Substitutions in a nanobody designed against a Micrococcales ABM domain-containing protein

Target, an ABM domain-containing protein from Micrococcales: MKLQILNQTPHATGDNLSSLRKVSHTMIRTILTLQVAPERVRALLGFYETEKILQKSIDMSGAVAGEFAVSTDGSGTILVTALWPDRAAYDAWLANEFRAESNGRMAALLEDDAVGVGQSFEILHEVFGA

Starting binder, a 116-residue nanobody (VHH): QVQLQESGGGLVQAGGSLRLSCAASGNTSSILAMGWYRQAPGKEREFVAGIAGEATGYADSVKGRFTISRDNAKNTVYLQMNSLKPEDTAVYYCAAEPKSRLKNYWGQGTQVTVSS

Structure prediction before any mutation:
Amino acid sequence: MKLQILNQTPHATGDNLSSLRKVSHTMIRTILTLQVAPERVRALLGFYETEKILQKSIDMSGAVAGEFAVSTDGSGTILVTALWPDRAAYDAWLANEFRAESNGRMAALLEDDAVGVGQSFEILHEVFGA
Amino acid sequence: QVQLQESGGGLVQAGGSLRLSCAASGNTSSILAMGWYRQAPGKEREFVAGIAGEATGYADSVKGRFTISRDNAKNTVYLQMNSLKPEDTAVYYCAAEPKSRLKNYWGQGTQVTVSS
């Protein structure tokens, strides 16, 4: 549950504004796991980069960050991750026109053989490096 | 498996209104988002409106004229189409995006024809 967030009081102290937002609500991590043929990984990355999908999730729907990562085992397993300030921001992305249209083009690029699994998680504990 | 059943299409005069419905059945708890697409003769299928949770989104061409809504008790999504124009003439398709698939489930489509 919200162990760390529950004991904090919002204030304007200046060295980490992200911590102030966390006091008011639980952030959401989303993970899209894609399995593609290893030779298609580069094309899919190119699609994400050309369409600026991750940047648009930030600009249009308020995502905090996003990553496109491939498994180091050469299997073609891909993680597309994003961090959201709350569930409402993620729902706005799911309803977004650009997302709906680009998702259709992505599915066509993958030729119906790719398997995608989307999950969302409440972030209950974080630490950051220096 | 999700099945989608559309209704509400038809012929209407320009400036008129129509309300489309899309009832979802089957494994509806697996649905991430729902929406409407349309395809006019000689054109590619295009996004019209979408809904996920409380959030809604619209194509620029329909903003302010169309409203998407959902009745969770009935697993039904509606598209209220006001101030219709001849260029809104198309087959309208309901779509559902599942959590576990990249591809949407699609309805059979319902014809909307706007006469001038």

The site combines a largely helical stretch of the target, from Y90 to A107, with loop residues L110 and D112 and strand residues L34 and G116 to G118. Numbering is sequential along each chain and follows no antibody scheme. All structures and binding effects described here come from computation, not experiment.

In the starting complex, binder L32 in CDR1 rests on target L94, while A52 and A55 in CDR2 together cover target D91, A92 and L94. In the binder framework, F47 lies against target E97, A100 and E101, and D60 sits near the like charge of target E97. In CDR3, the binder's own E97 forms a salt bridge with target R99, as does K103 with target D112. Binder K99 and L102 hydrogen bond through their backbones to target G118 and N103, respectively. Each design is made from, and compared with, the best so far, called the parent.

With A59T, the binder may well bind the target more avidly, according to the model. The CDR2 alanine only grazes target E97, whereas threonine hydrogen bonds to it, and binder F47 gains a backbone hydrogen bond to target E101. A small hydroxyl-bearing side chain suits an acidic neighbor, and the new bonds probably account for the gain. This design becomes the parent.

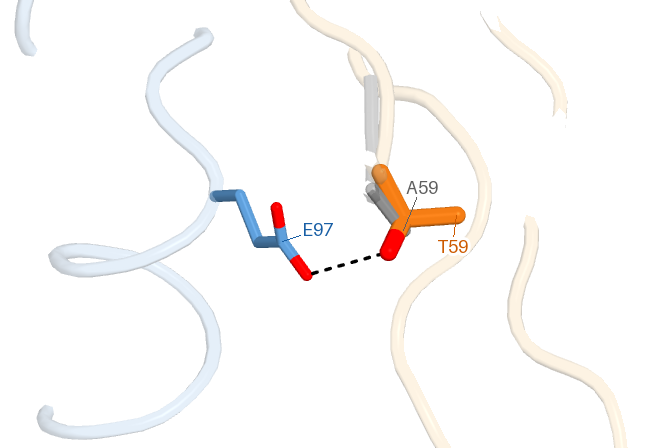
A59T beside target E97, with the old side chain in gray, the new one in orange and the target in blue. The close-ups each come from a single predicted structure, whose polar contacts are dashed; a bond that most other predictions lack is treated as absent in the text.

When G53F is modeled, the complex is greatly destabilized. The CDR2 glycine makes marginal contact with target D91, and with phenylalanine the binder cannot be placed reliably. A large nonpolar ring may be a poor fit beside this acidic part of the helix. The parent is kept.

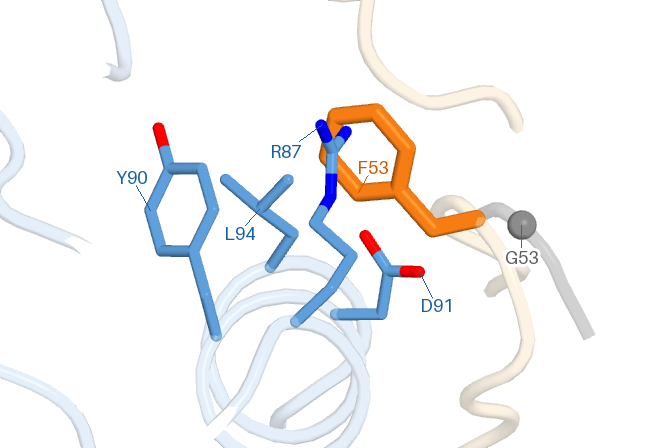
G53F overlaid on the parent's pose, with target R87, Y90, D91 and L94.

For K99L, the model expects binding to fall sharply. Binder K99 in CDR3 shares a main-chain hydrogen bond with target G118, but the leucine design has no dependable binding mode. Leucine has the same backbone groups, so that contact alone does not explain the loss. The branched, nonpolar side chain may alter how the loop sits, and lysine is retained.

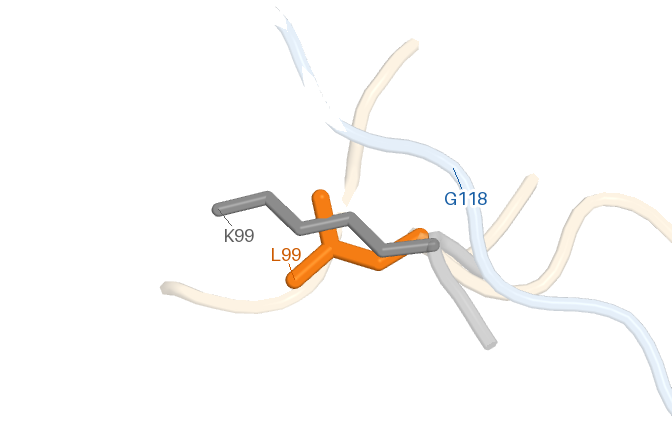
K99L next to target G118.

With G57L, the binder is predicted to hold the target far less avidly. Glycine at this CDR2 position brushes target A95, while leucine leaves the arrangement of the complex uncertain. Its branched aliphatic shape may be ill matched to the local surface, though there are no trustworthy new contacts to confirm this. The substitution is dropped.

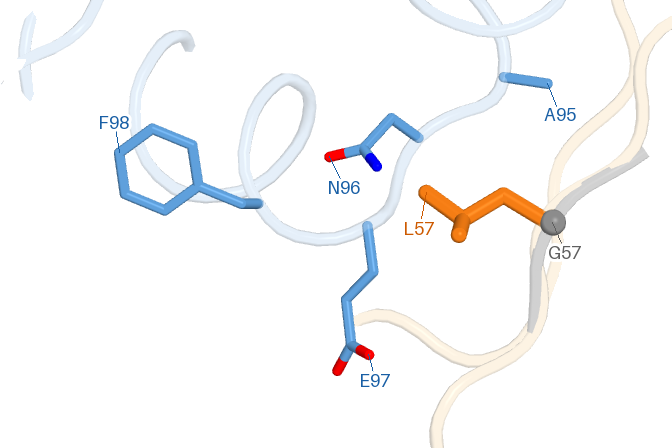
G57L superimposed on the parent's pose, with target A95, N96, E97 and F98.

When S100N is modeled, the complex is stabilized. The CDR3 serine lightly touches target G116 and V117, and asparagine keeps those glancing contacts while also reaching V115. Its longer polar side chain may complement the strand better, but so small a change in contacts does not clearly explain the gain. The parent is now A59T+S100N.

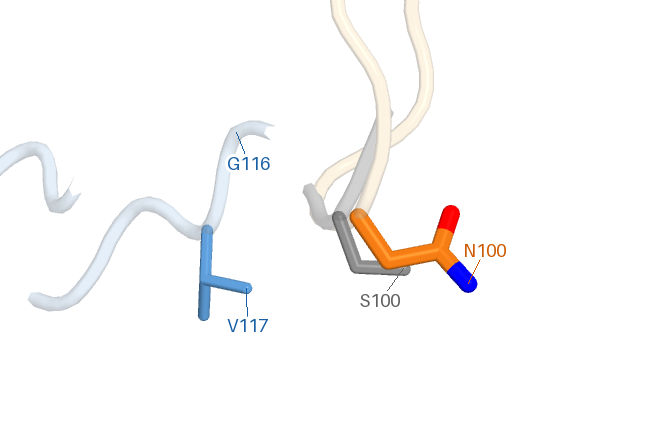
S100N alongside target G116 and V117.

For A55I, the model expects a steep drop in binding. Binder A55 fits against target D91 and A92, and no convincing complex emerges with isoleucine. The likely reason is that CDR2 approaches the helix closely here, leaving room for a methyl group but not a larger, beta-branched side chain. Alanine stays.

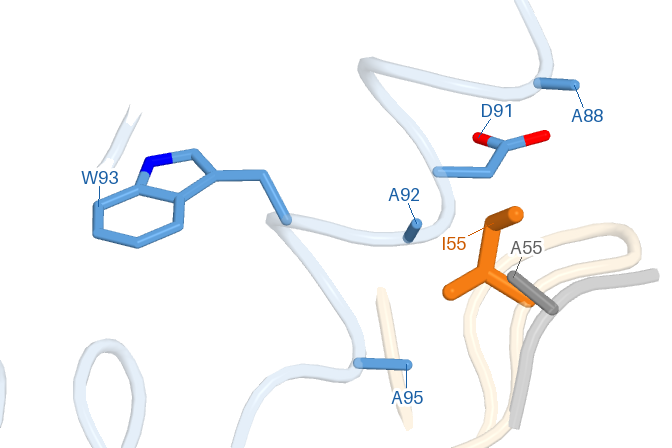
A55I placed on the parent's pose, with target A88, D91, A92, W93 and A95.

With L102Y, the binder is expected to bind much less avidly. Binder L102 in CDR3 nestles among target L34, M106, A107, A114 and G116, a mostly nonpolar patch. Tyrosine retains only L34 and M106, which suggests that its rigid ring and polar tip cannot settle where leucine does. The parent is unchanged.

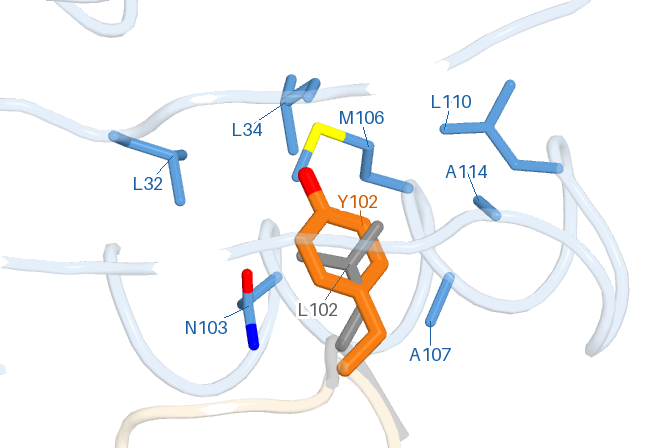
L102Y among target L32, L34, N103, M106, A107, L110 and A114.

Modeling L102F gives a destabilized complex. Phenylalanine preserves leucine's contacts with target L34, M106 and A107 and adds L110, but loses A114 and G116. The penalty is milder than for tyrosine, consistent with one cost for the flat ring and another for placing a hydroxyl in nonpolar surroundings. Leucine is kept.

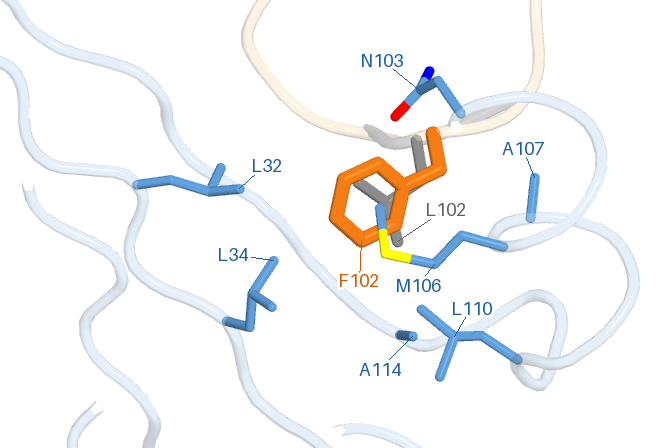
L102F among target L32, L34, N103, M106, A107, L110 and A114.

For G57Y, the model expects binding to rise. Where the binder's glycine scarcely reaches target A95, tyrosine lies across A95, N96 and E97. A flat ring with a polar tip plausibly suits this partly polar surface, and the loss seen with leucine argues that added bulk alone is not enough. The parent becomes G57Y+A59T+S100N.

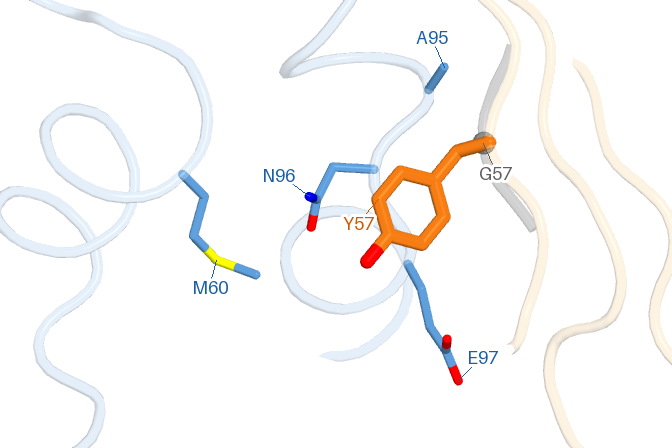
G57Y with target M60, A95, N96 and E97.

With I51M, the modeled binder may well bind the target much as before. Isoleucine and methionine at this CDR2 position both make only faint contact with target A95. Exchanging one nonpolar side chain for another apparently offers the target nothing new, and the substitution is not carried forward.

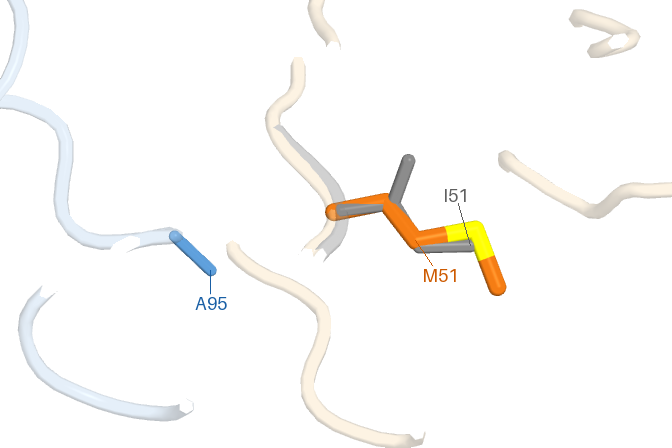
I51M near target A95.

When G50R is modeled, the complex is severely destabilized. Binder G50 in CDR2 just reaches target A95, and the arginine design finds no well-defined position on the target. A long, charged side chain probably lacks room here, or disturbs the binder's own packing. Glycine is retained.

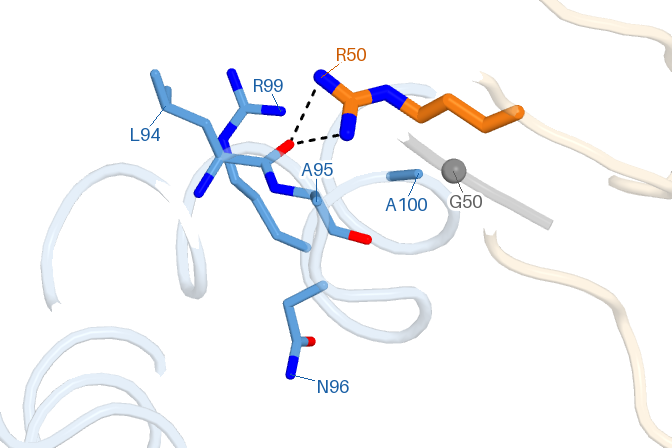
G50R with target L94, A95, N96, R99 and A100.

For Y57F, the model expects binding to fall a long way. The parent's tyrosine covers target A95, N96 and E97, yet removing only its hydroxyl leaves no reliable complex. This points to a role for the polar tip, although tyrosine shows no hydrogen bond to the target and the contacts do not explain the size of the loss. The parent stands.

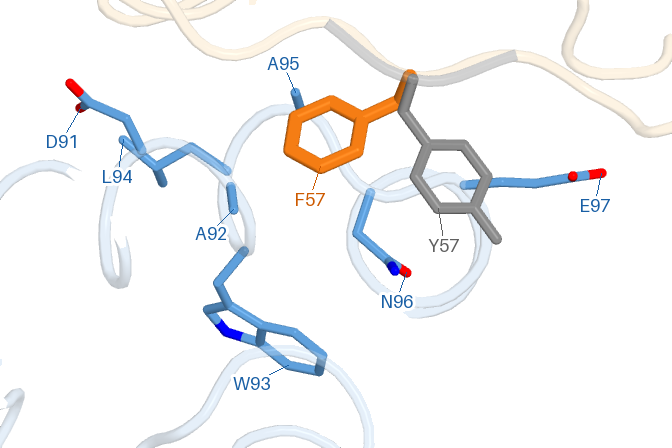
Y57F overlaid on the parent's pose, with target residues D91 through E97.

With Y57W, predicted binding is far less avid. Tyrosine's fit against target A95, N96 and E97 gives way to a complex of uncertain geometry. Tryptophan is larger and carries its polar group elsewhere, so this position seems to depend on tyrosine's particular shape and hydroxyl more than on aromatic character. Tyrosine remains.

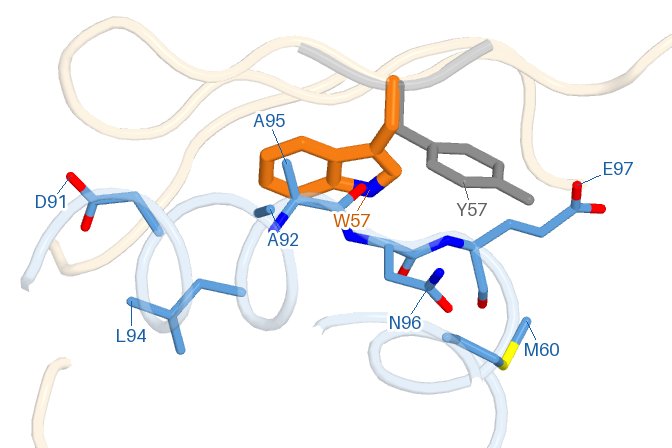
Y57W superimposed on the parent's pose, with target M60, D91, A92 and L94 through E97.

When G53N is modeled, the stability of the complex is essentially unaffected. Asparagine replaces glycine's slight contact with target D91 by both packing and a hydrogen bond. The cost of stripping water from these polar groups may cancel the benefit. The position thus accepts a modest polar side chain more readily than phenylalanine, but the parent keeps glycine.

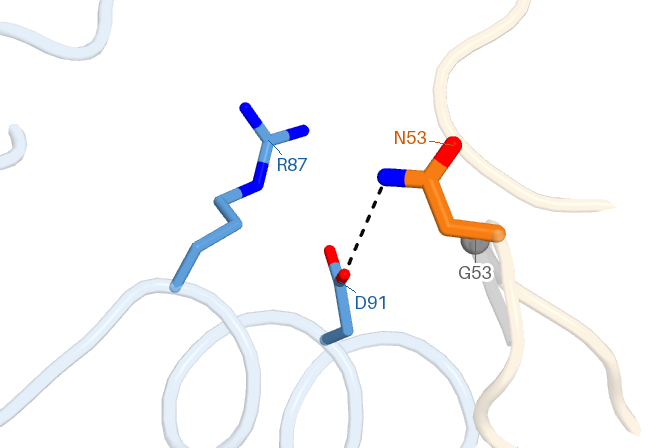
G53N beside target R87 and D91.

For L32Y, the model expects a large loss of binding. Binder L32 makes a nonpolar contact with target L94, whereas the tyrosine design cannot be positioned with any certainty. The longer, more rigid side chain may crowd the helix where two leucines fit comfortably. The substitution is discarded.

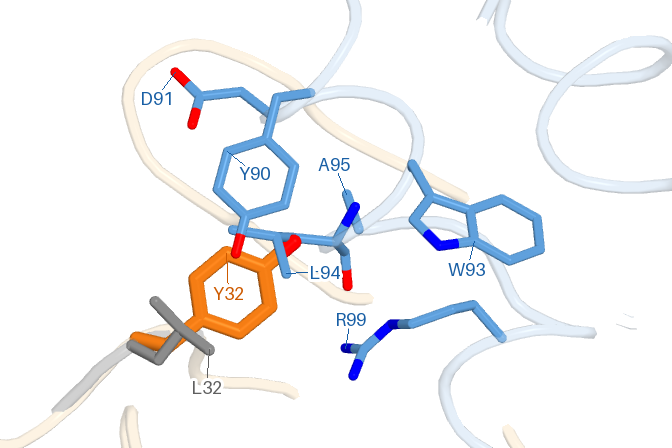
Binder L32Y placed on the parent's pose, with target Y90, D91, W93, L94, A95 and R99.

With I51T, the binder is predicted to bind about as avidly as the parent. Threonine, like isoleucine, only skims target A95. Together with the methionine design, this suggests that the side chain at binder position 51 contributes little to recognition. Isoleucine stays.

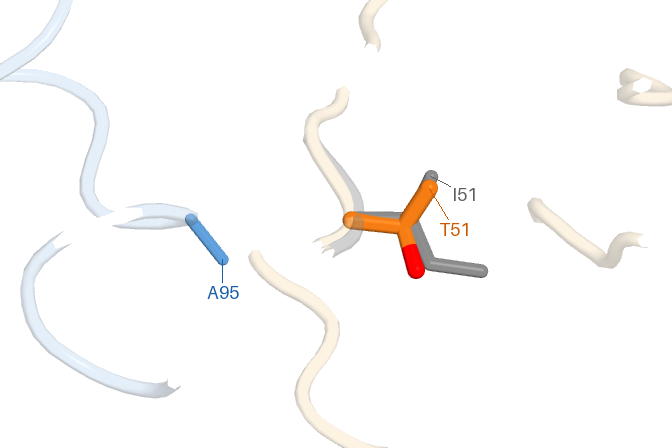
I51T near target A95.

When T56S is modeled, the complex is about as stable as before. Either residue at this CDR2 position has minimal contact with target A95, so threonine's methyl group appears dispensable. Elsewhere, binder L102 loses its packing against target L110, at no evident cost. The substitution is not adopted.

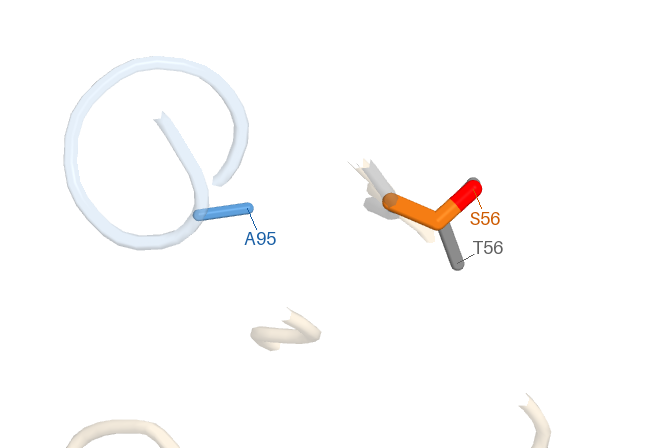
T56S near target A95.

The best design overall is G57Y+A59T+S100N, which is predicted to bind far better than the starting nanobody and has a confidently modeled interface.

Its sequence is: QVQLQESGGGLVQAGGSLRLSCAASGNTSSILAMGWYRQAPGKEREFVAGIAGEATYYTDSVKGRFTISRDNAKNTVYLQMNSLKPEDTAVYYCAAEPKNRLKNYWGQGTQVTVSS

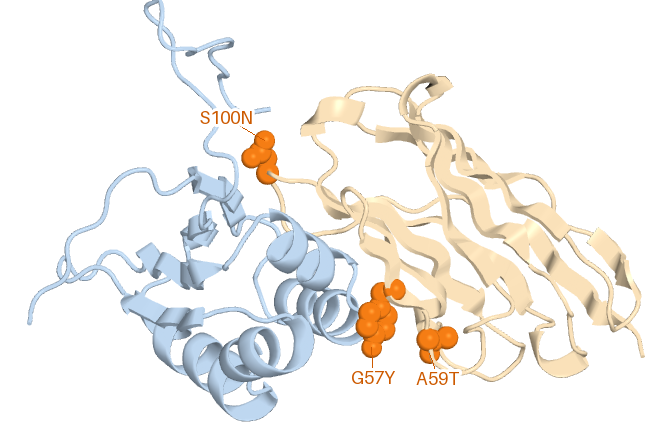
The whole final complex, with the target in pale blue, the binder in pale orange and the side chains of G57Y+A59T+S100N as orange spheres.

The predictions favor a binder that fits closely against the target's helical surface. Binder L32, A52 and A55 cover target D91, A92 and L94 with aliphatic side chains, and F47 lies over target E97, A100 and E101. Around target A95 to E97, the preferred additions are tyrosine specifically at binder position 57 and a hydrogen-bonding threonine at 59. In CDR3, the favored arrangement has leucine at 102 in the nonpolar patch around target L34 and A107, asparagine at 100, and lysine at 99 with its backbone paired to target G118. Salt bridges from binder E97 to target R99 and from binder K103 to target D112 complete the interface, although these two binder positions, like 47 and 52, are untested by substitution.

The predictions disfavor bulky replacements at binder positions 32, 50, 53 and 55, aromatic rings at 102, leucine at 99, and leucine, phenylalanine or tryptophan at 57. They tolerate methionine or threonine at 51, asparagine at 53 and serine at 56 without rewarding them. Added size is favored only where both the shape and the polarity of the side chain appear to match the target surface.